Biochemist: What are the two molecules?

Structural biologist: The target is the minor tail protein from Bernalvirus, possibly just one domain of it: MSLKTFKQDPTARLDYPVDWSAYLEPGDSIATATARTDTPGDGFTVEDPVALLEDTTIVWIATNNAALGTYTVSVHIVTVAGREDERSIKIQVTEQ

The starting binder is a nanobody: QVQLVETGGGLVQAGGSLRLSCAASGNIFDRYIMGWFRQAPGKQRELVAAIISSGYTKYADSVKGRFTISRDNTKGSVYLQMNSLKPEDTAVYYCAAFRRFLGSGEYDYWGRGTQVTVSS

Co-folded model of the target and the binder:
């Protein structure tokens, strides 16, 4: 499954979805979620806390004039049943 | 202080349309998920539609294809266009600004609601 790529202006702050509905067992739900960037870069910020809209985690990203390029953001969940999983998105910081 | 004020409710015949508006005070559009919930008499409040700042939308299955959520960042407003209304859509509709995370009530701001009544 390929990673989704989103474009973001260097000075923007936007929120992005990661949908977990295909991965959750019937009757299970997300208990906690955290997010991080796997790509170092001054200014590129993955904000706490990760928000939840049903089975979709919402991650806020502020770019704060980070260098142009592609950043990988990973979201880690722990479910109520105690399962853990991780999925990633890509943020392309580019001037629009 | 965040305040959410809904307008646009009313009585409409089945098959008709209404457009709900929610005016948000305060600086919440870049920090919260914006959405509409509804509550029919004797039922629990349910999500109807939600929108985030990047444009992602989510709809309850019962309204997909009939309702459209949108936002106007210049006015600080969120809208719900409701088409092909059914008597089952009768409810009080609430605008909400929310982040669903376990614990804090700081995630939820609610309007007072606007009544939508769909006659057969």
């Amino acid at each position: 499954m390929s990673l989704k790529t989103f474009k973001q202006d260097p000075t923007a702050r936007l929120d992005y979805p990661v949908d977990w509905s295909a991965y959750l067992e019937p009757g299970d739900s997300i208990a906690t979620a955290t997010a991080r960037t796997d790509t170092p870069g001054d200014g590129f910020t993955v904000e706490d806390p990760v928000a939840l809209l049903e089975d979709t985690t919402i991650v806020w990203i502020a770019t704060n004039n980070a260098a142009l390029g592609t950043y990988t953001v990973s979201v880690h969940i722990v479910t109520v049943a105690g399962r853990e999983d991780e999925r990633s998105i890509k943020i392309q910081v580019t001037e629009q | 202080q965040v305040q959410l004020v809904e307008t646009g409710g009313g009585l409409v015949q089945a098959g008709g349309s209404l457009r709900l508006s929610c005016a948000a005070s305060g600086n919440i559009f870049d920090r919260y998920i914006m959405g509409w919930f509804r509550q029919a008499p004797g039922k629990q409040r349910e999500l109807v539609a939600a929108i985030i700042s990047s444009g992602y939308t989510k709809y309850a299955d019962s309204v997909k294809g009939r309702f459209t959520i949108s936002r106007d960042n210049t006015k600080g407003s969120v809208y719900l266009q409701m088409n092909s209304l059914k008597p089952e859509d009768t409810a009080v509709y609430y605008c909400a600004a929310f982040r669903r995370f376990l614990g804090s009530g700081e995630y939820d701001y609610w309007g007072r609601g606007t009544q939508v009544t769909v006659s057969s």

Numbering runs sequentially along each chain, with no antibody scheme. Every structure and binding effect here is a computational judgement of a modelled interface, not a measurement.

Biochemist: How does the nanobody sit?

Structural biologist: It lies across several target strands. Binder Ile33, Ala50 and Phe98 gather around target Leu53. In CDR2, Ser53 and Ser54 hydrogen-bond to target Asp15, Ile52 and Tyr56 rest on target Pro17, and Lys58 pairs with target Glu54. CDR1 meets target Arg13, while CDR3 bonds to the target backbone at Pro49 and Leu52.

Biochemist: Categorise the binder mutations p.Arg31Ala + p.Arg99Lys + p.Tyr107His: affinity-enhancing, affinity-reducing or affinity-neutral?

Structural biologist: Strongly affinity-reducing, by prediction, with no reliable placement of the binder. Arg31 in CDR1 lies against target Arg13 despite their like charges, Arg99 in CDR3 bonds to the target's Pro49 backbone, and Tyr107 has no steady contact. Shortening the arginines may cost more than easing the repulsion gains.

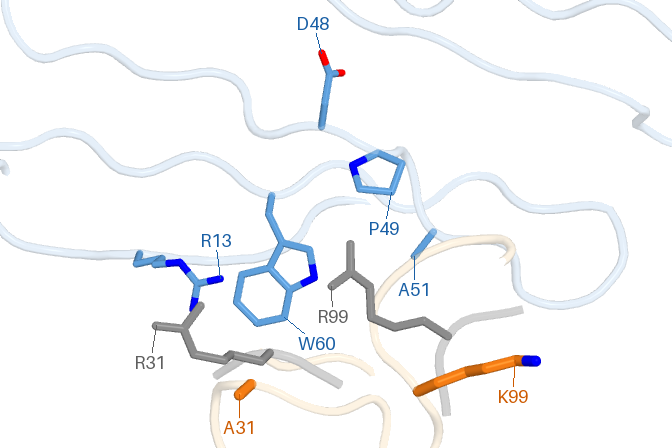
Mutations p.Arg99Lys and p.Arg31Ala near target Arg13 and Pro49, with old side chains gray, new ones orange and target residues blue. Throughout, dashed lines are the polar contacts of just the one model drawn; the text counts only contacts that most of the models share.

Biochemist: Assess whether p.Asp30Tyr + p.Ser53His + p.Ser54Lys damages binding.

Structural biologist: It does; predicted binding suffers, and the pose becomes uncertain. The backbone of binder Asp30 bonds to target Arg13, and both serines to target Asp15. Three bulkier residues at once may crowd this close polar fit.

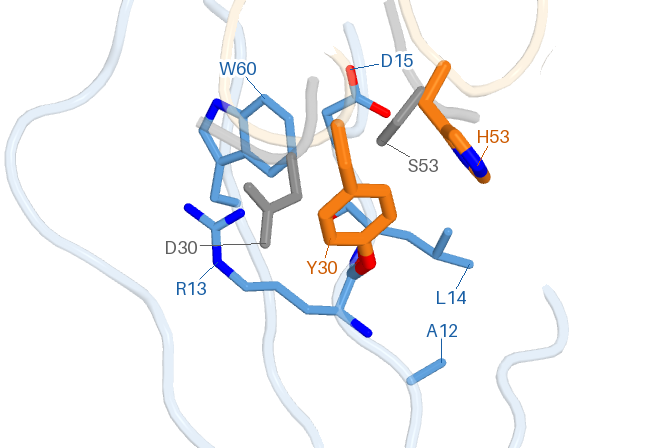
Mutations p.Asp30Tyr and p.Ser53His beside target Arg13, Asp15 and Trp60.

Biochemist: Could p.Arg99Leu + p.Arg100Asn + p.Leu102Arg give a tighter hold?

Structural biologist: Yes, a tighter predicted hold, and this becomes the working design. Binder residue 99 gives up its bond to target Pro49 and pairs backbones with target Leu52, as Arg100 did. Asn100 packs against that leucine and bonds to its backbone, while Phe101 gains a backbone bond to target Glu54. Where Leu102 merely leaned on target Ala31, arginine bonds to the target backbone at Ile30 and Ala31. CDR3 seems to pair better with the strand, though no mutation earns the credit alone.

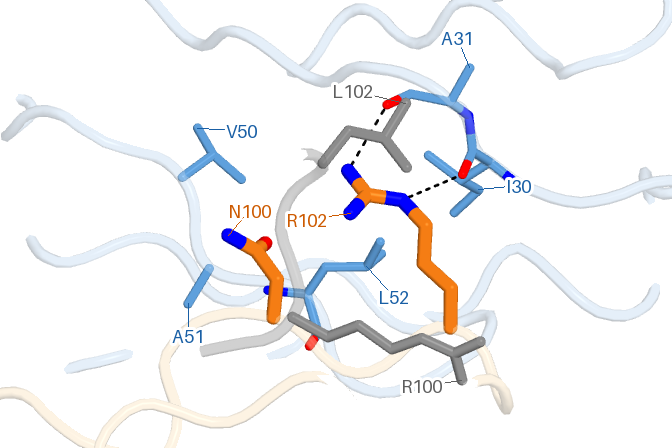
Mutations p.Leu102Arg and p.Arg100Asn by target Ile30, Ala31 and Leu52, with the old binder overlaid on the new pose.

Biochemist: Which category fits p.Ile33Glu + p.Tyr56Phe + p.Arg102Phe?

Structural biologist: Sharply affinity-reducing in the model, which finds no convincing pose. Ile33 in CDR1 covers target Leu53 and Ile58, a greasy spot for a carboxylate. The phenylalanines also remove Tyr56's hydrogen bond to target Thr56 and the polar reach of Arg102.

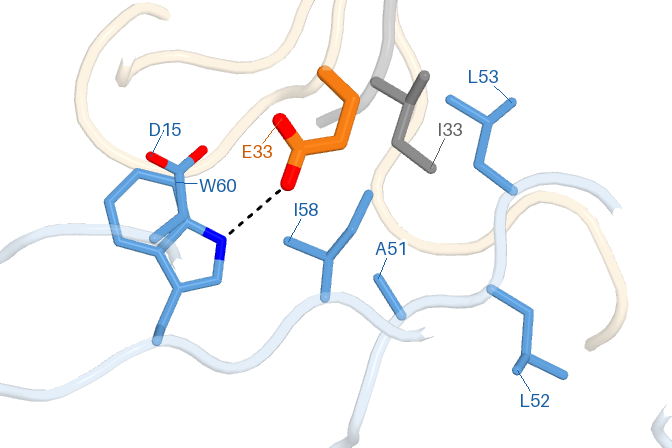
Mutation p.Ile33Glu facing target Leu53 and Ile58.

Biochemist: Does p.Ile33Leu + p.Lys58Arg + p.Phe101Val damage binding?

Structural biologist: It does; predicted binding suffers badly, leaving the docking unresolved. In the working design, Lys58 touches target Leu53 and bonds to target Asp55 and Thr56, while Phe101 lies against target Glu54. The charge and hydrophobic character survive, so altered shape is a plausible cause.

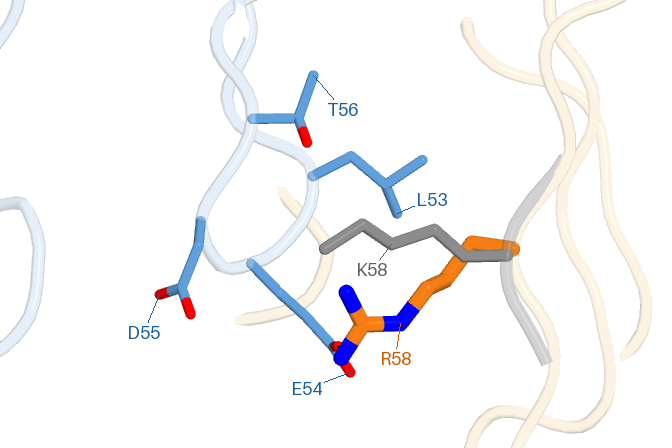
Mutation p.Lys58Arg alongside target Leu53, Glu54, Asp55 and Thr56.

Biochemist: Could p.Ile33Phe + p.Tyr56Phe + p.Phe101Leu tighten the hold?

Structural biologist: No, a far looser hold is expected, without a trustworthy pose. A ring may not fit where Ile33 meets target Leu53, and binder positions 56 and 101 simultaneously lose a hydroxyl and an aromatic face.

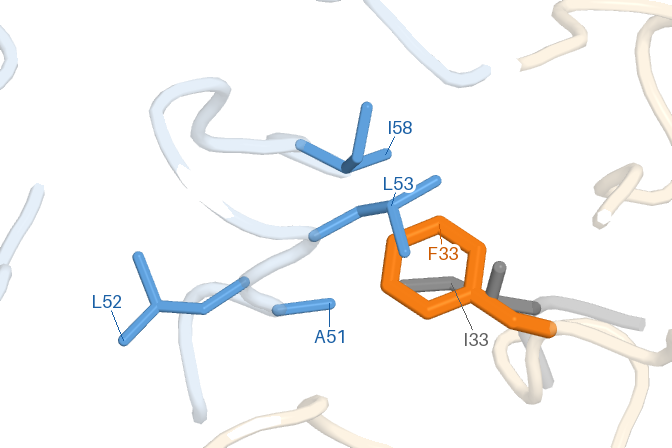
Mutation p.Ile33Phe next to target Leu53 and Ile58.

Biochemist: How would you class p.Ala50Gln + p.Phe98Tyr?

Structural biologist: As heavily affinity-reducing; the prediction cannot settle on a placement. Ala50 in CDR2 and Phe98 in CDR3 both contact target Leu53. Adding bulk and polar groups around a leucine probably disturbs its nonpolar enclosure.

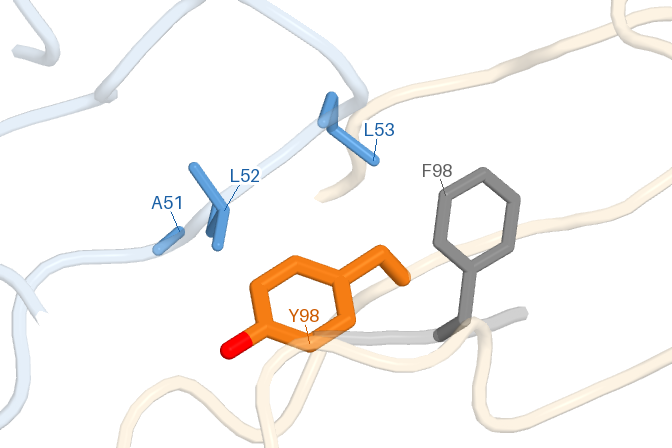
Mutation p.Phe98Tyr near target Ala51, Leu52 and Leu53.

Biochemist: Assess whether p.Ala50Val + p.Tyr56Leu harms binding.

Structural biologist: It does; computed binding suffers. Val50 still meets target Leu53 and Leu56 still meets target Pro17, but the tyrosine's packing and hydrogen bond with target Thr56 disappear. Binder Phe101 picks up target Leu53, yet some contacts with target Arg13 and Asp15 go, suggesting a shift in seating.

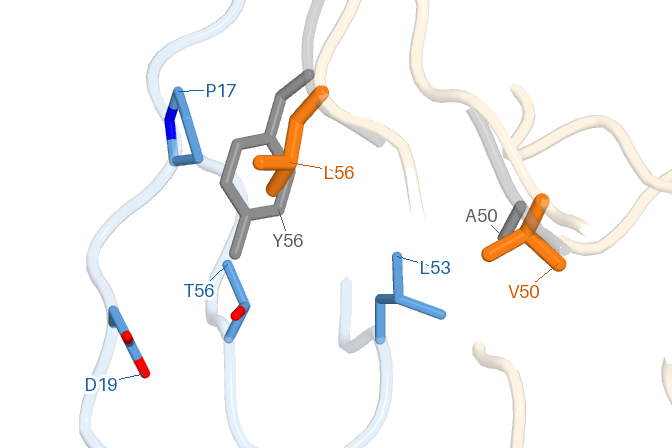
Mutations p.Tyr56Leu and p.Ala50Val with target Pro17, Leu53 and Thr56.

Biochemist: Could p.Ile33Met + p.Ile52Ala make the grip tighter?

Structural biologist: No, it is predicted to be much looser, with no dependable pose. Both isoleucines touch target Ile58, and binder Ile52 also spans target Asp15 and Pro17. Alanine likely leaves a gap that a flexible methionine nearby cannot fill.

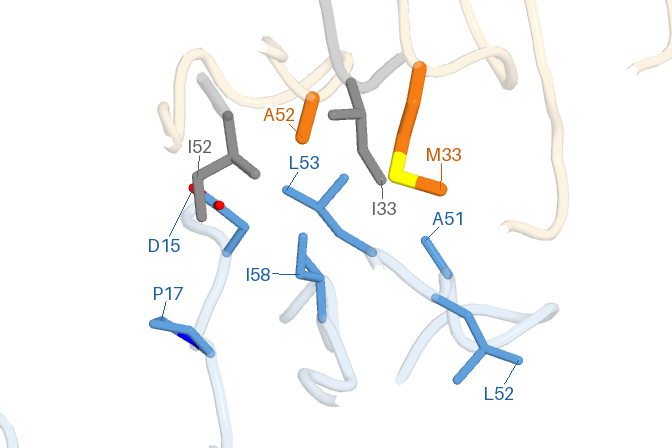
Mutations p.Ile33Met and p.Ile52Ala around target Pro17, Leu53 and Ile58.

Biochemist: Categorise p.Ile33Trp + p.Ser54Lys + p.Arg102His.

Structural biologist: Markedly affinity-reducing, as modelled, and the binder's position is unclear. Tryptophan may be too large against target Leu53, lysine removes the serine hydroxyl facing target Asp15, and histidine may fall short of the target's Ile30 backbone.

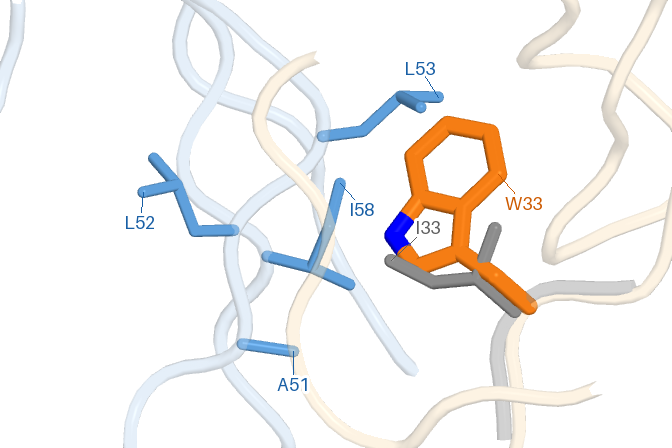
Mutation p.Ile33Trp by target Leu53 and Ile58, with the variant overlaid on the earlier pose.

Biochemist: Does p.Ile33Tyr + p.Tyr56Leu hurt binding?

Structural biologist: It does, severely, in a prediction that yields no firm pose. Leu56 still docked in the round with Val50, so suspicion falls on replacing compact Ile33 with a large, polar-tipped ring beside target Leu53 and Ile58.

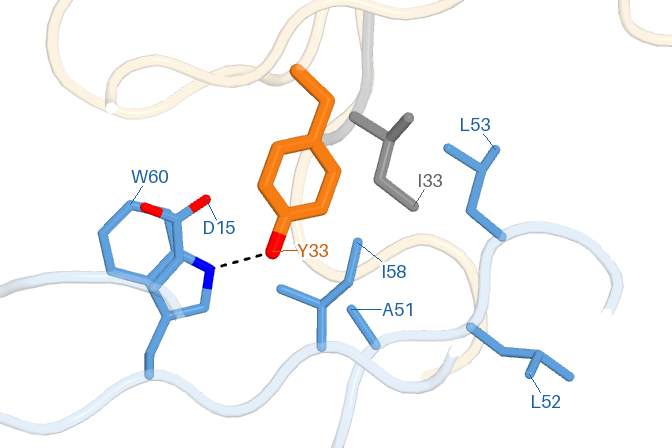
Mutation p.Ile33Tyr opposite target Leu53 and Ile58.

Biochemist: Could p.Tyr56Phe + p.Leu99Gly give a tighter hold?

Structural biologist: No, a much looser one is computed, with the arrangement left in doubt. Phenylalanine cannot hydrogen-bond to target Thr56, and glycine may make CDR3 too floppy where Leu99 pairs with target Leu52.

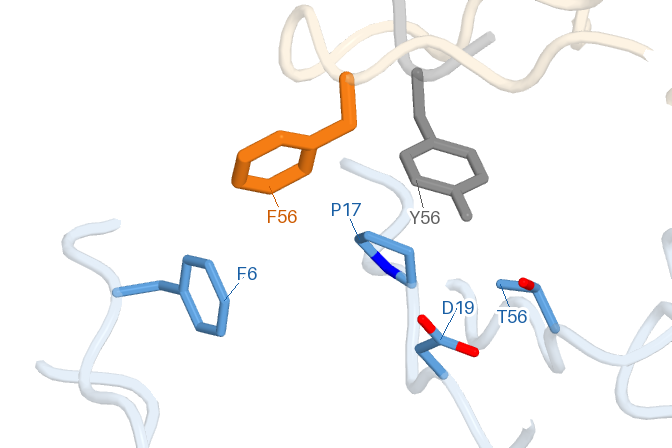
Mutation p.Tyr56Phe close to target Pro17 and Thr56.

Biochemist: Where does p.Ile33Glu + p.Lys58Gly fall?

Structural biologist: It is predicted to be strongly affinity-reducing, and no credible complex emerges. Glutamate brings charge to the hydrophobic patch at target Leu53, while glycine removes the lysine's packing there and its salt bridge to target Asp55.

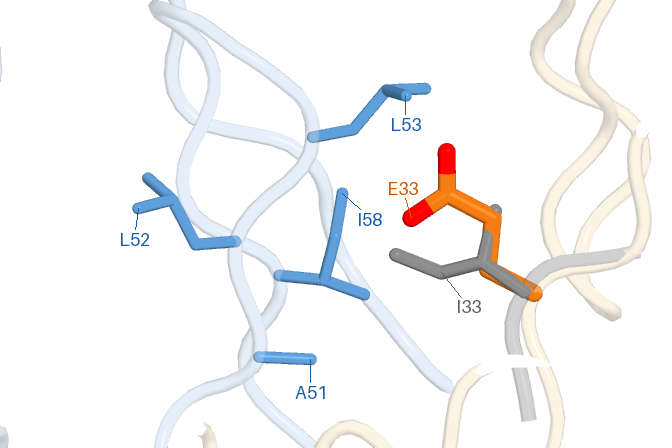
Mutation p.Ile33Glu at target Leu53 and Ile58, with the variant superposed on the earlier pose.

Biochemist: Assess whether p.Arg31Lys + p.Tyr32Asn damages binding.

Structural biologist: It doesn't; predicted binding improves, making this the working design. Arg31 only grazes target Arg13 and Trp60. Lys31, though still near that arginine, forms a salt bridge with target Glu47, bonds to the target's Asp48 backbone and packs against target Pro49 and Trp60. Binder Asp30 trades its backbone bond to target Arg13 for a salt bridge, and Phe29 reaches target Pro49, although Phe101 loses its backbone bond to target Glu54. The lysine seems to suit this acidic loop. Neither Tyr32 nor Asn32 makes steady contact, but that mutation could help indirectly.

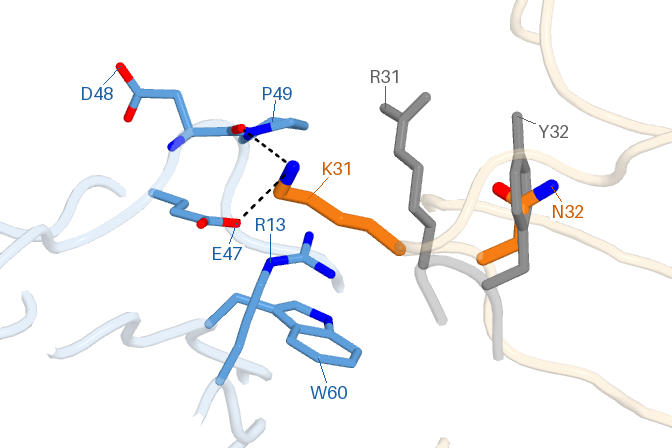
Mutations p.Arg31Lys and p.Tyr32Asn near target Arg13, Glu47, Asp48, Pro49 and Trp60.

Biochemist: Could p.Ser54Ala + p.Phe98Tyr strengthen the hold?

Structural biologist: No, the modelled hold is far looser and the pose unreliable. One hydroxyl vanishes from target Asp15, which uses it, and another appears near nonpolar target Leu53. Either could be responsible.

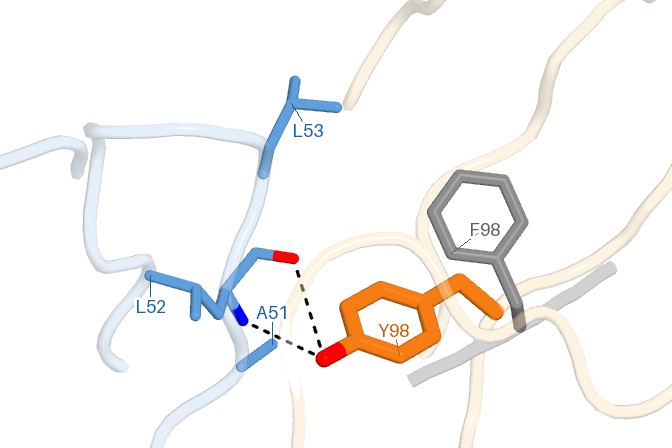
Mutation p.Phe98Tyr beside target Ala51, Leu52 and Leu53.

Biochemist: Categorise p.Lys58Arg + p.Arg102Ser.

Structural biologist: Affinity-reducing, by prediction. In this working design Lys58 pairs with target Glu54; arginine keeps that salt bridge and the contact with target Leu53, but drops the bond to target Thr56. Ser102 loses the arginine's link to the target's Ile30 backbone, and binder Phe101 stops packing against target Leu52. Reach and geometry seem to matter alongside charge.

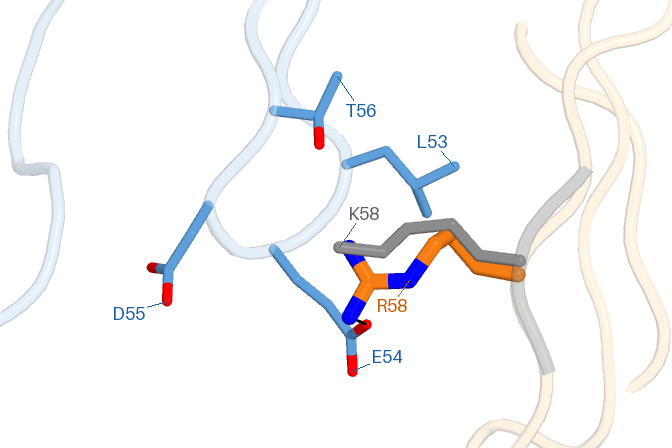
Mutation p.Lys58Arg with target Leu53, Glu54 and Thr56.

Biochemist: Is binding damaged by p.Ser53Gly + p.Tyr56Leu + p.Leu99Trp?

Structural biologist: It is; expected binding suffers greatly. Trp99 keeps leucine's contacts and adds target Ala51. However, Gly53 retains the backbone bond to target Asp15 while losing target Trp60, Leu56 lets go of target Thr56, and Lys58's salt bridge breaks. The weakened CDR2 apparently outweighs any extra packing.

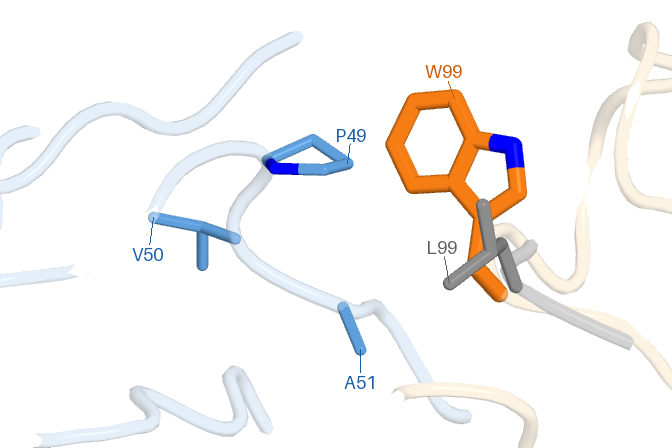
Mutation p.Leu99Trp next to target Pro49, Val50 and Ala51.

Biochemist: Could p.Lys31Glu + p.Ser53Lys + p.Tyr56Met tighten the hold?

Structural biologist: No, a far looser hold is predicted. Glu31 forfeits the lysine's contacts with target Glu47, Asp48 and Pro49, probably repelled by the acids, and binder Asp30 loses its salt bridge. Lys53 preserves the serine's contacts, while Met56 packs on target Pro17 and Thr56 without tyrosine's hydrogen bond.

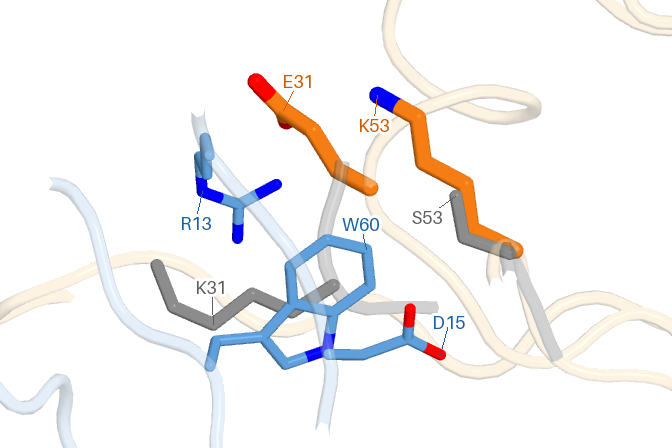
Mutations p.Lys31Glu and p.Ser53Lys by target Arg13, Asp15 and Trp60, with the old binder overlaid on the new pose.

Biochemist: Which category fits p.Ala50Gly + p.Ser53Arg?

Structural biologist: Affinity-neutral in the model, so the working design stays. Gly50 only brushes target Leu53, where alanine packed, and Lys58 loses its salt bridge. Arg53 keeps the backbone bond to target Asp15 and the contact with target Trp60, while binder Ile52 regains target Pro17. Position 53 evidently can accommodate a long side chain, perhaps because that bond comes from its backbone.

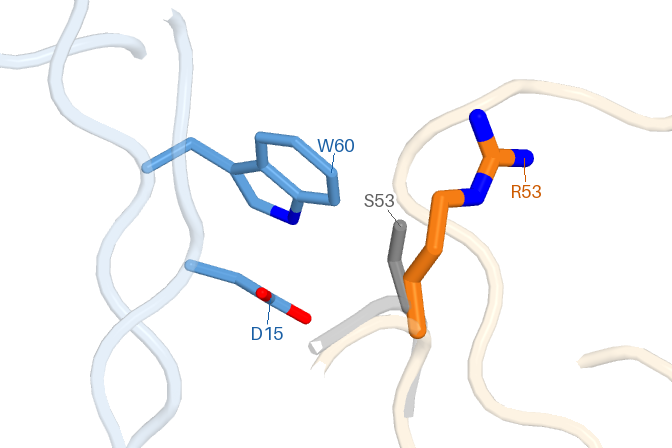
Mutation p.Ser53Arg alongside target Asp15 and Trp60.

Biochemist: Which design comes out best overall?

Structural biologist: The one carrying p.Arg31Lys + p.Tyr32Asn + p.Arg99Leu + p.Arg100Asn + p.Leu102Arg. Its interface is confidently modelled, and its predicted binding is far better than the start's: QVQLVETGGGLVQAGGSLRLSCAASGNIFDKNIMGWFRQAPGKQRELVAAIISSGYTKYADSVKGRFTISRDNTKGSVYLQMNSLKPEDTAVYYCAAFLNFRGSGEYDYWGRGTQVTVSS

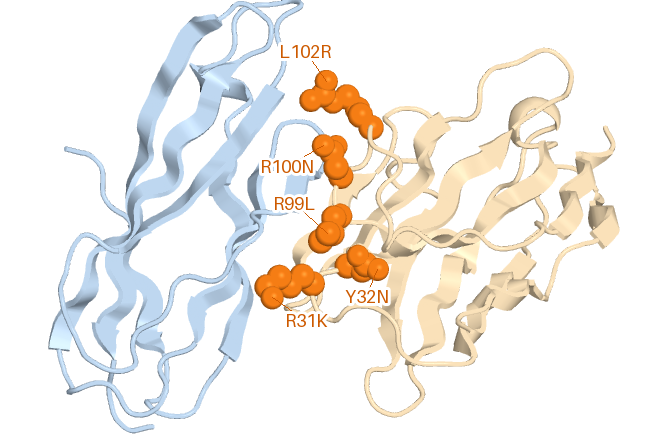
The whole final complex, with the target pale blue, the binder pale orange and side chains that differ from the start as orange spheres.

Biochemist: So what does this target want from a binder?

Structural biologist: The predictions favor a snug nonpolar cover over target Leu53 and Ile58, from binder Ile33, Ala50, Ile52 and Phe98. Around it, they favor Ser54's small hydroxyl at target Asp15, Tyr56's ring and hydroxyl at target Pro17 and Thr56, and Lys58 near target Glu54. In CDR1, they favor acidic Asp30 facing target Arg13 and basic Lys31 facing target Glu47. In CDR3, they favor Leu99 and Phe101 pairing backbones with target Leu52, Asn100 packing alongside, and a long Arg102 reaching the target's Ile30 backbone.

They argue against charge or extra bulk around target Leu53, an acid at binder position 31, and losing the hydroxyls at binder positions 54 and 56. Every variant replacing Ile33 fares far worse, but mutations always come in groups here, so each single-position preference remains an inference.